Mutations in a minibinder designed against the mRNA interferase RelE/StbE

The target was the mRNA interferase RelE/StbE from Burkholderiaceae, with the sequence MYQIEFTRQAAQALRTMPRNIAATLRTKIDALSVDPYAPNANAKKLQGREGYRLRVGDWRVLYQLEDDRLIVLVLAIKPRGSAYQ

The starting design was an 88-residue minibinder with the sequence SNYGYYSGELAMIRLALMLVKGKSEKEIRATAKEDVEAFIKEFPDAEKELKDLLKNFEAKLDAGFDEDIVYEFAEKLMDLIDDEEDNQ

Predicted starting complex, target first:
Amino acid sequence: MYQIEFTRQAAQALRTMPRNIAATLRTKIDALSVDPYAPNANAKKLQGREGYRLRVGDWRVLYQLEDDRLIVLVLAIKPRGSAYQ
Amino acid sequence: SNYGYYSGELAMIRLALMLVKGKSEKEIRATAKEDVEAFIKEFPDAEKELKDLLKNFEAKLDAGFDEDIVYEFAEKLMDLIDDEEDNQ
Repeated sequence: MYQIEFTRQAAQALRTMPRNIAATLRTKIDALSVDPYAPNANAKKLQGREGYRLRVGDWRVLYQLEDDRLIVLVLAIKPRGSAYQ
Repeated sequence: SNYGYYSGELAMIRLALMLVKGKSEKEIRATAKEDVEAFIKEFPDAEKELKDLLKNFEAKLDAGFDEDIVYEFAEKLMDLIDDEEDNQ
């Protein structure tokens, strides 16, 4: 079973978003701990060297797998197409 | 392409991993320049915007290093690429 770790920025994003959205994201992220390689239509390995993207509604969760340490490292949580920027 | 595939999500992951691994500001700046150069090759019509983004990033770092500056830069790269796709 993998441990879930969050960068400071990912943890901050969870604290500042609406509570019900954060709870949904946490549920989907926590599901990765059982088997992050299990089939998941919302999870995709990015083309390139490293990184994965989990889609949850209008949000993207960017993460990396540290298989030697059994860690899912959540690097960033971003809304899709941020209109504010 | 077999080589040089870039997206804003990949740039964010790469820069974020450098922060996690404790890479130096010098290494982070060099990587950011490489990412911008690669994006300019892939999206030449965005060259001015990409160069302006890099210069603003460097100016902010010159005023004082903060990891949030790196995350904001990567987010702006993601938004710039997404805006081009959304404009279709």

All structures and effects on binding described here were predicted by computation, and none was measured.

The first variant, E75T, was expected to be a stronger binder than the starting design. The glutamate, in the binder's fourth helix, had formed a salt bridge with target K78. Threonine made a hydrogen bond instead and still lay against the lysine, suggesting that a short polar group suited this site without needing a charge. The mutation was kept.

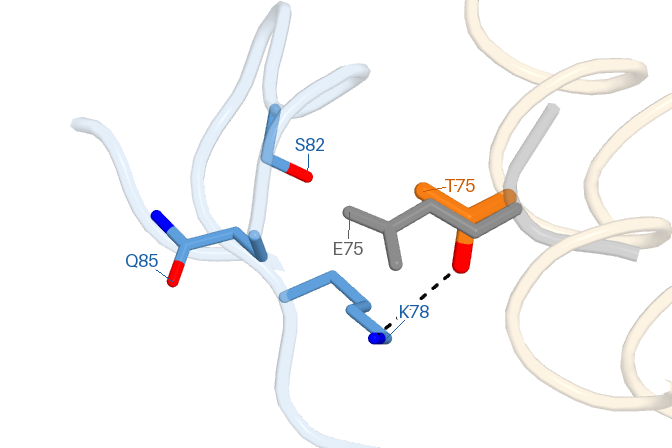
E75T is shown with the old side chain in gray, the new one in orange, and target residues K78, S82 and Q85 in blue. Only one of the repeated predictions is pictured each time, with dashes for its possible hydrogen bonds; only those that persist from model to model count as bonds in the text.

Y6N, in a loop near the binder's N-terminus, was expected to give a stronger binder than the best design so far and was carried forward. Tyrosine had made no consistent contact, and asparagine only grazed target K44, L46 and Q47, which did little to explain the gain.

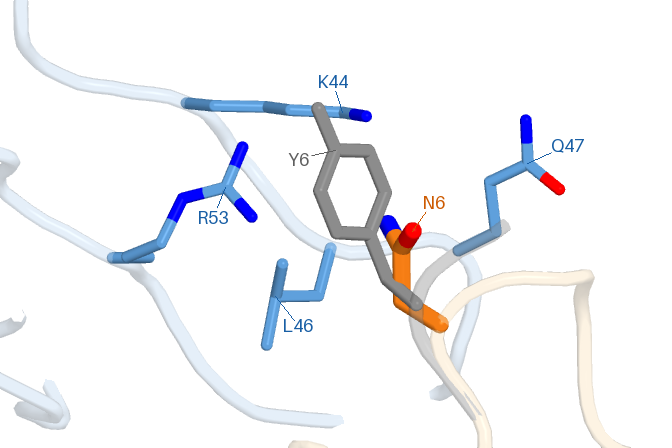
Y6N is shown with target K44, L46, Q47 and R53.

With L10D and A16V, both in the first helix, predicted binding was essentially unchanged. Aspartate traded leucine's packing against target L46, Q47 and G48 for a hydrogen bond to the G48 backbone, while valine rested on target L75 as alanine had. Neither mutation was retained.

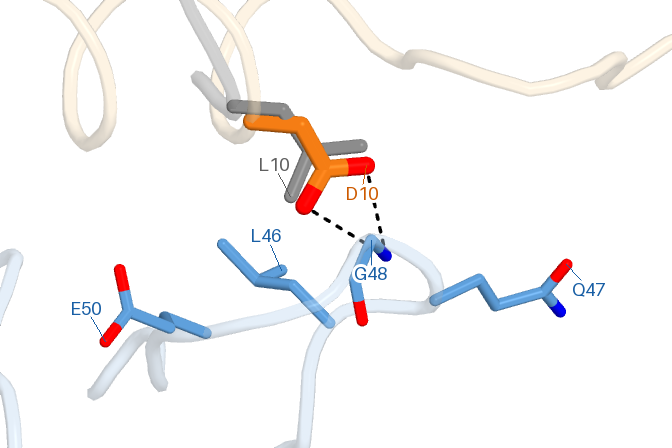
L10D is shown with target L46, Q47, G48 and E50.

Y71V and D82E, in the fourth helix, were together expected to make a weaker binder and were set aside. Valine still touched target Q9 but could not reproduce tyrosine's hydrogen bond to the backbone of target L75. The longer acid at position 82 preserved the salt bridge with target R60 and reached the backbone of target G81.

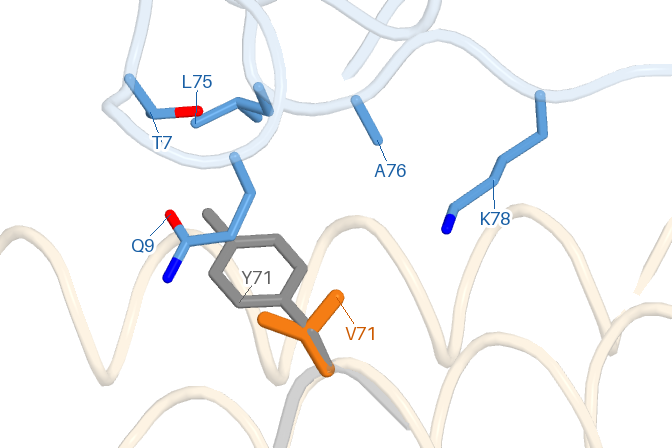
Y71V is shown with target T7, Q9, L75, A76 and K78.

Y71V alone was also expected to be a weaker binder than the best design so far. Contact with target Q9 again survived, so the lost backbone hydrogen bond was a plausible cost in this sequence context. Tyrosine stayed in place.

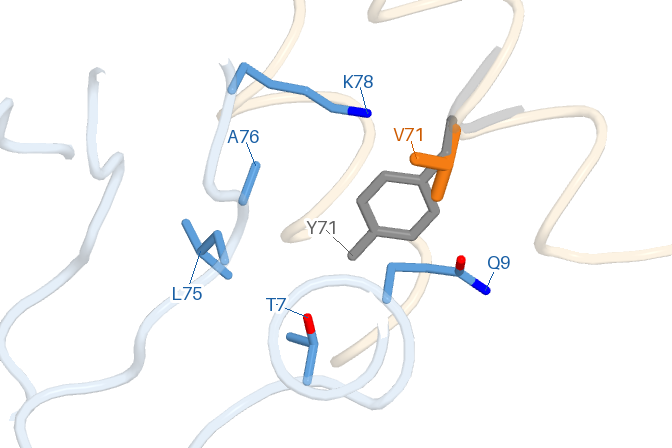
Y71V is shown beside target T7, Q9, L75, A76 and K78.

A weaker binder was predicted for N6S with L17M, and the pair was dropped. Serine brushed only target L46. In the first helix, methionine kept leucine's contacts with target Q64 and L75 but lost the one with E50. Either mutation could have been responsible.

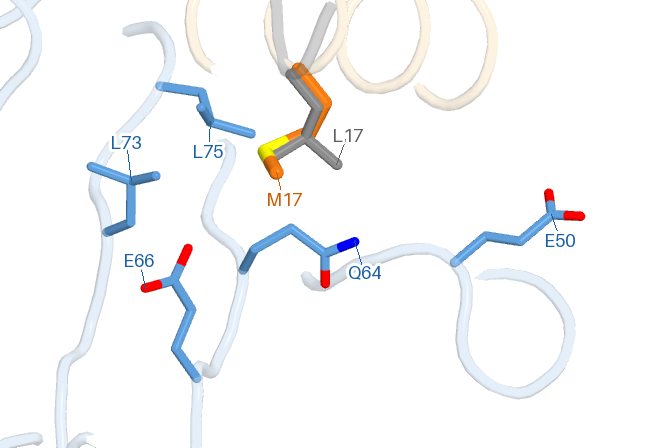
L17M is shown with target E50, Q64, L73 and L75.

The variant carrying N6L and I13T was expected to be a weaker binder and was not kept. Leucine found no steady partner. Isoleucine 13, in the first helix, had sat against target G51, L62 and L75, whereas the smaller, more polar threonine touched L46 instead, perhaps leaving that nonpolar patch poorly covered. Binder E9 also lost its salt bridge with target R53.

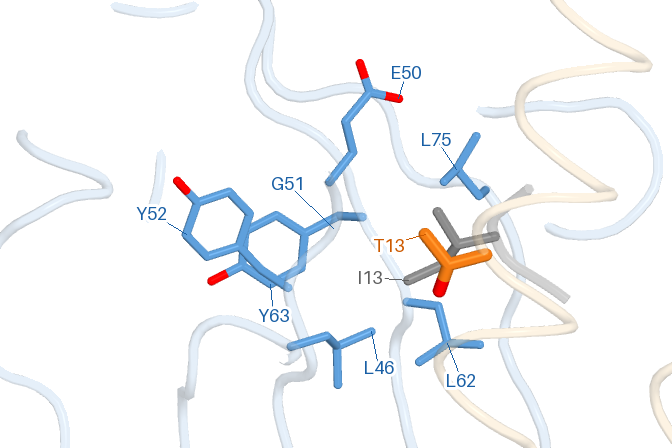
I13T is shown with target L46, G51, L62 and L75.

L17I combined with D79T was expected to give a much weaker binder and was discarded. The leucine had lain against target E50, Q64 and L75, and the aspartate, in the fourth helix, had paired with target R60. No reliable binding arrangement emerged, so the effects of altered branching and lost charge could not be separated.

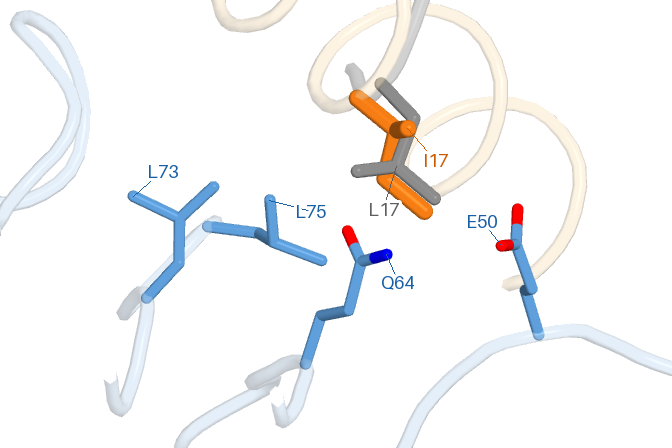
L17I is shown with target E50, Q64, L73 and L75.

M12F, in the first helix, was expected to bind about as well as the best design so far. Phenylalanine covered the same target residues as methionine, L62, A76 and K78, suggesting that this surface accepted either large hydrophobic side chain. The mutation was not adopted here.

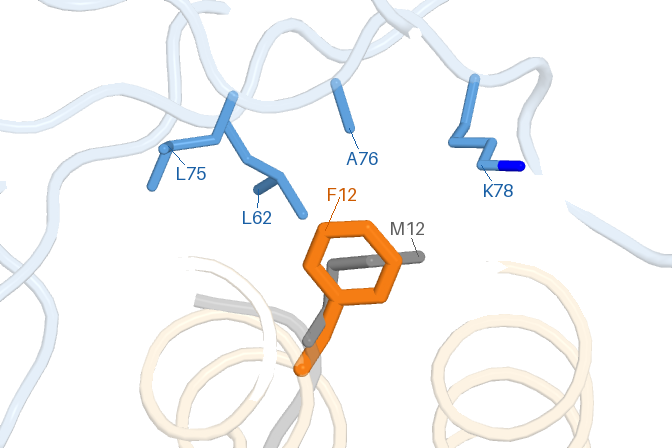
M12F is shown with target L62, L75, A76 and K78.

D79S was expected to be a much weaker binder, and aspartate was retained. Short, uncharged serine lost the salt bridge with target R60 and made no lasting contact. Binder E9 also parted from R60, and binder Y71 lost its hydrogen bond to the target backbone. The aspartate therefore seemed to steady the wider interface, and its removal may also have contributed to the result for L17I with D79T.

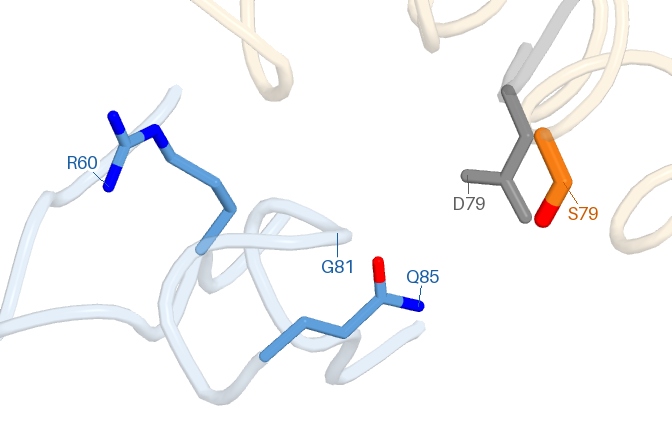
D79S is shown with target R60, G81 and Q85.

Pairing M12F with E84I produced what was expected to be a stronger binder, and both were carried forward. Phenylalanine again covered target L62, A76 and K78, while neither residue at position 84, in the fourth helix, made steady contact. The binder shifted, bringing its L10 and R14 against target R49, and its K21 paired with target E50, as it had with M12F alone. Since M12F alone had been neutral, E84I appeared to matter, although any effect was probably indirect.

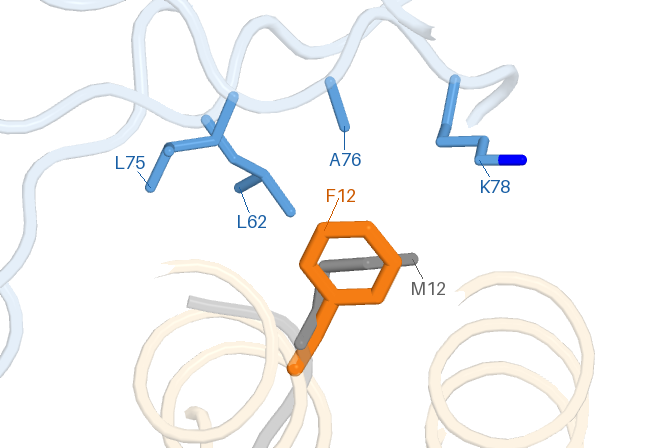
M12F is shown beside target L62, L75, A76 and K78.

For K21L, in the first helix, the expectation was a much weaker binder, so lysine stayed. Leucine could not form the salt bridge with target E50, and the complex could not be modelled with confidence. This suggested a need for charge or polarity here, although earlier designs had been modelled without that bridge.

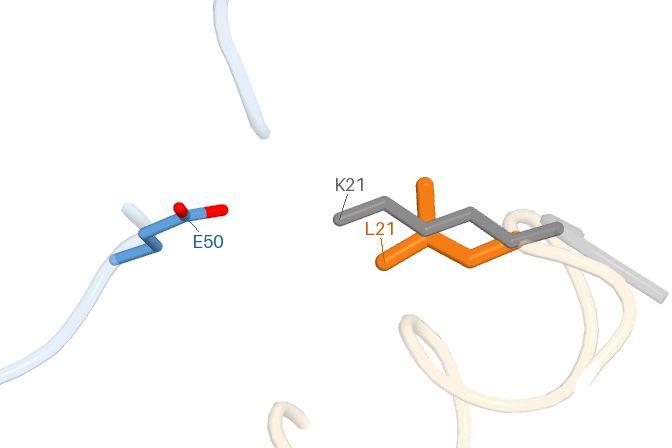
K21L is shown with target E50.

A16K with T75L was expected to be a weaker binder than the best design so far and was set aside. Lysine kept alanine's contact with target L75, reached T7 and hydrogen bonded to Q9. Leucine still lay on target K78 but lacked threonine's hydrogen bond, and binder D79 switched from target R60 to K78. The added contacts apparently did not offset these losses.

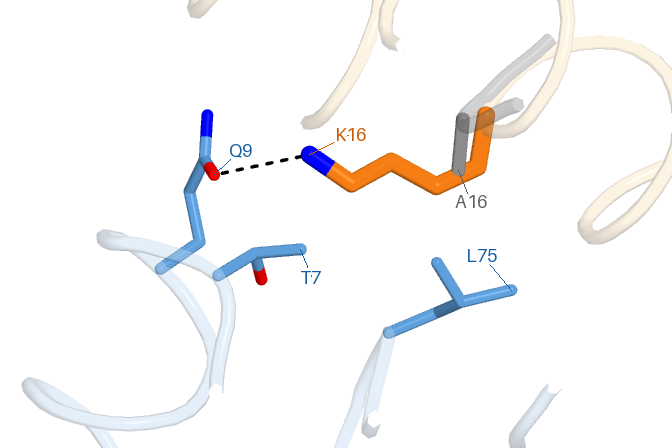
A16K is shown with target T7, Q9 and L75.

L10N and L17S together were expected to yield a weaker binder, and both leucines were retained. Asparagine kept contact with target L46, left R49 and hydrogen bonded to the Q47 backbone. Serine hydrogen bonded to target Q64 but gave up the packing against E50 and L75. The new polar bonds may have been a poor exchange for nonpolar coverage.

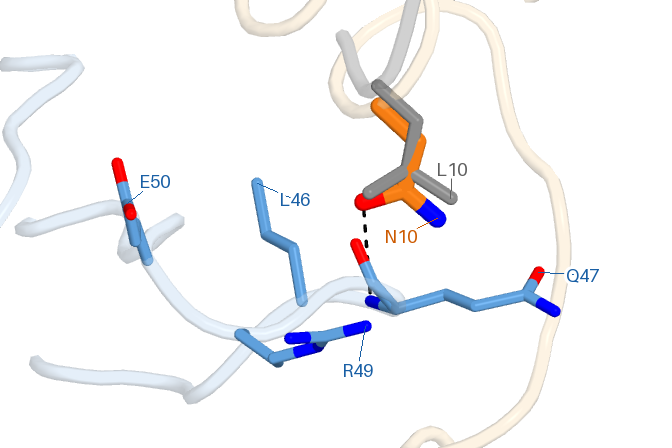
L10N is shown with target L46, Q47, R49 and E50.

Y71V with D83K was expected to be a stronger binder, and both mutations were kept. Valine touched target Q9 but lost tyrosine's contact with K78 and its hydrogen bond to the L75 backbone. Lysine 83, in the fourth helix, gave up aspartate's hydrogen bond to target S82 and had no steady partner, while binder D86 gained a salt bridge with target R80. That bridge may have helped, but D83K was never tested alone, and the design had acquired M12F and E84I since the earlier Y71V variants.

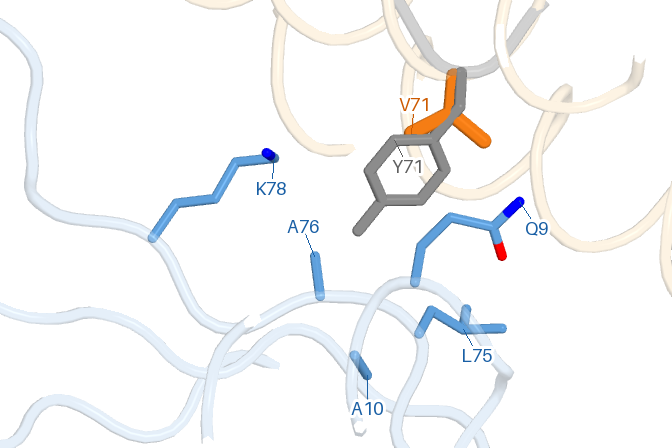
Y71V is shown with target Q9, A10, L75, A76 and K78.

T75W was expected to make a weaker binder and was not adopted. Tryptophan lay against target K78 without threonine's hydrogen bond, and binder D79 lost its salt bridge with target R60. The same losses had accompanied T75L, suggesting that a bulky residue here disturbed the neighboring charge pair.

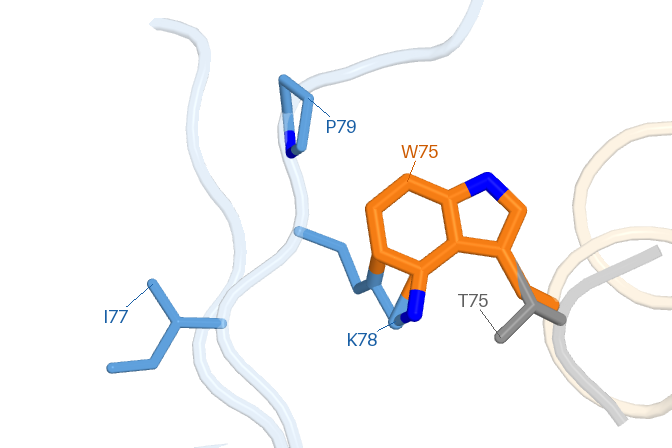
T75W is shown with target I77, K78 and P79.

A much weaker binder was expected from E9F, which was discarded. The glutamate, in the first helix, had bridged target R53 and R60 while touching L62. With phenylalanine, no dependable complex was predicted, probably because an uncharged ring could not satisfy the arginines.

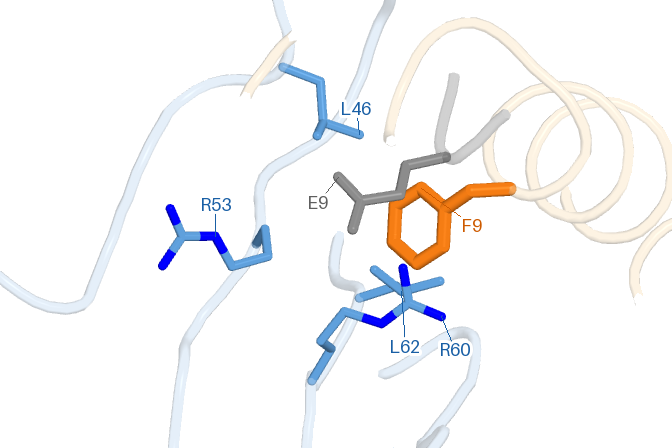
E9F is shown with target L46, R53, R60 and L62.

I13F was expected to be a much weaker binder than the best design so far, and isoleucine remained. The ring kept target G51 and L75, left L62 and spread onto L46, E50 and Q64. Meanwhile binder L10, R14 and L17 lost contact with target L46, R49 and E50, respectively, as though the larger side chain had crowded out its neighbors.

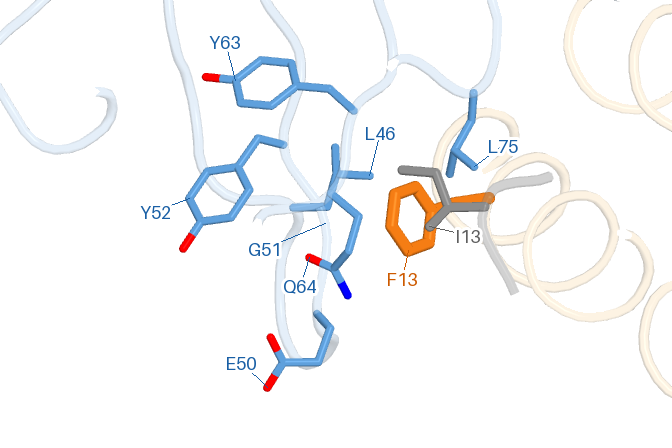
I13F is shown with target L46, E50, G51, Q64 and L75.

The best design overall carried Y6N, M12F, Y71V, E75T, D83K and E84I. It was expected to be a much stronger binder than the starting design, and its interface was modelled with confidence. Its sequence was SNYGYNSGELAFIRLALMLVKGKSEKEIRATAKEDVEAFIKEFPDAEKELKDLLKNFEAKLDAGFDEDIVVEFATKLMDLIDKIEDNQ

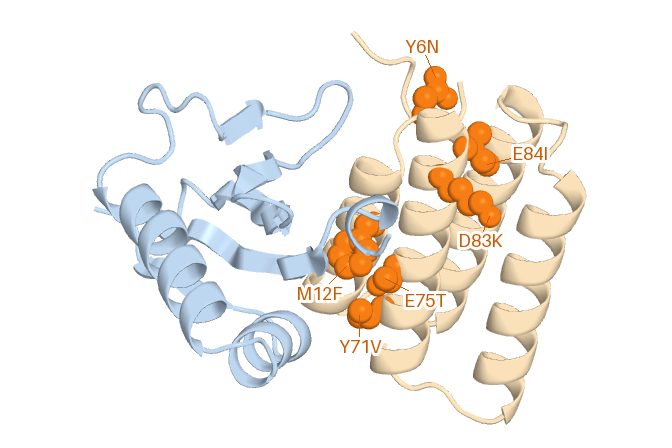
The final complex is shown with the target in pale blue, the binder in pale orange, and side chains that differ from the start as orange spheres.

Overall, the predictions favored a hydrophobic face on the binder's first helix, covering the target strands around L62, L73 and L75. Isoleucine suited binder position 13, leucine suited 17, and either methionine or phenylalanine suited 12, with A16 and V20 completing the face. Around it they favored complementary charges: binder E9 against target R53 and R60, binder D79 against R60, and binder K21 against target E50. Binder D68, D82 and D86 added salt bridges with target R8, R60 and R80, respectively. Beside target K78, they favored a small hydrogen-bonding threonine at binder position 75. Asparagine at 6 and isoleucine at 84 helped for less evident reasons, and valine at 71 was favored only in the later design containing K83. The changes to avoid, on these predictions, were removing the charge at binder positions 9, 21 or 79, placing an aromatic ring at 13 or a bulky residue at 75, and, less certainly, making 13 or 17 small and polar.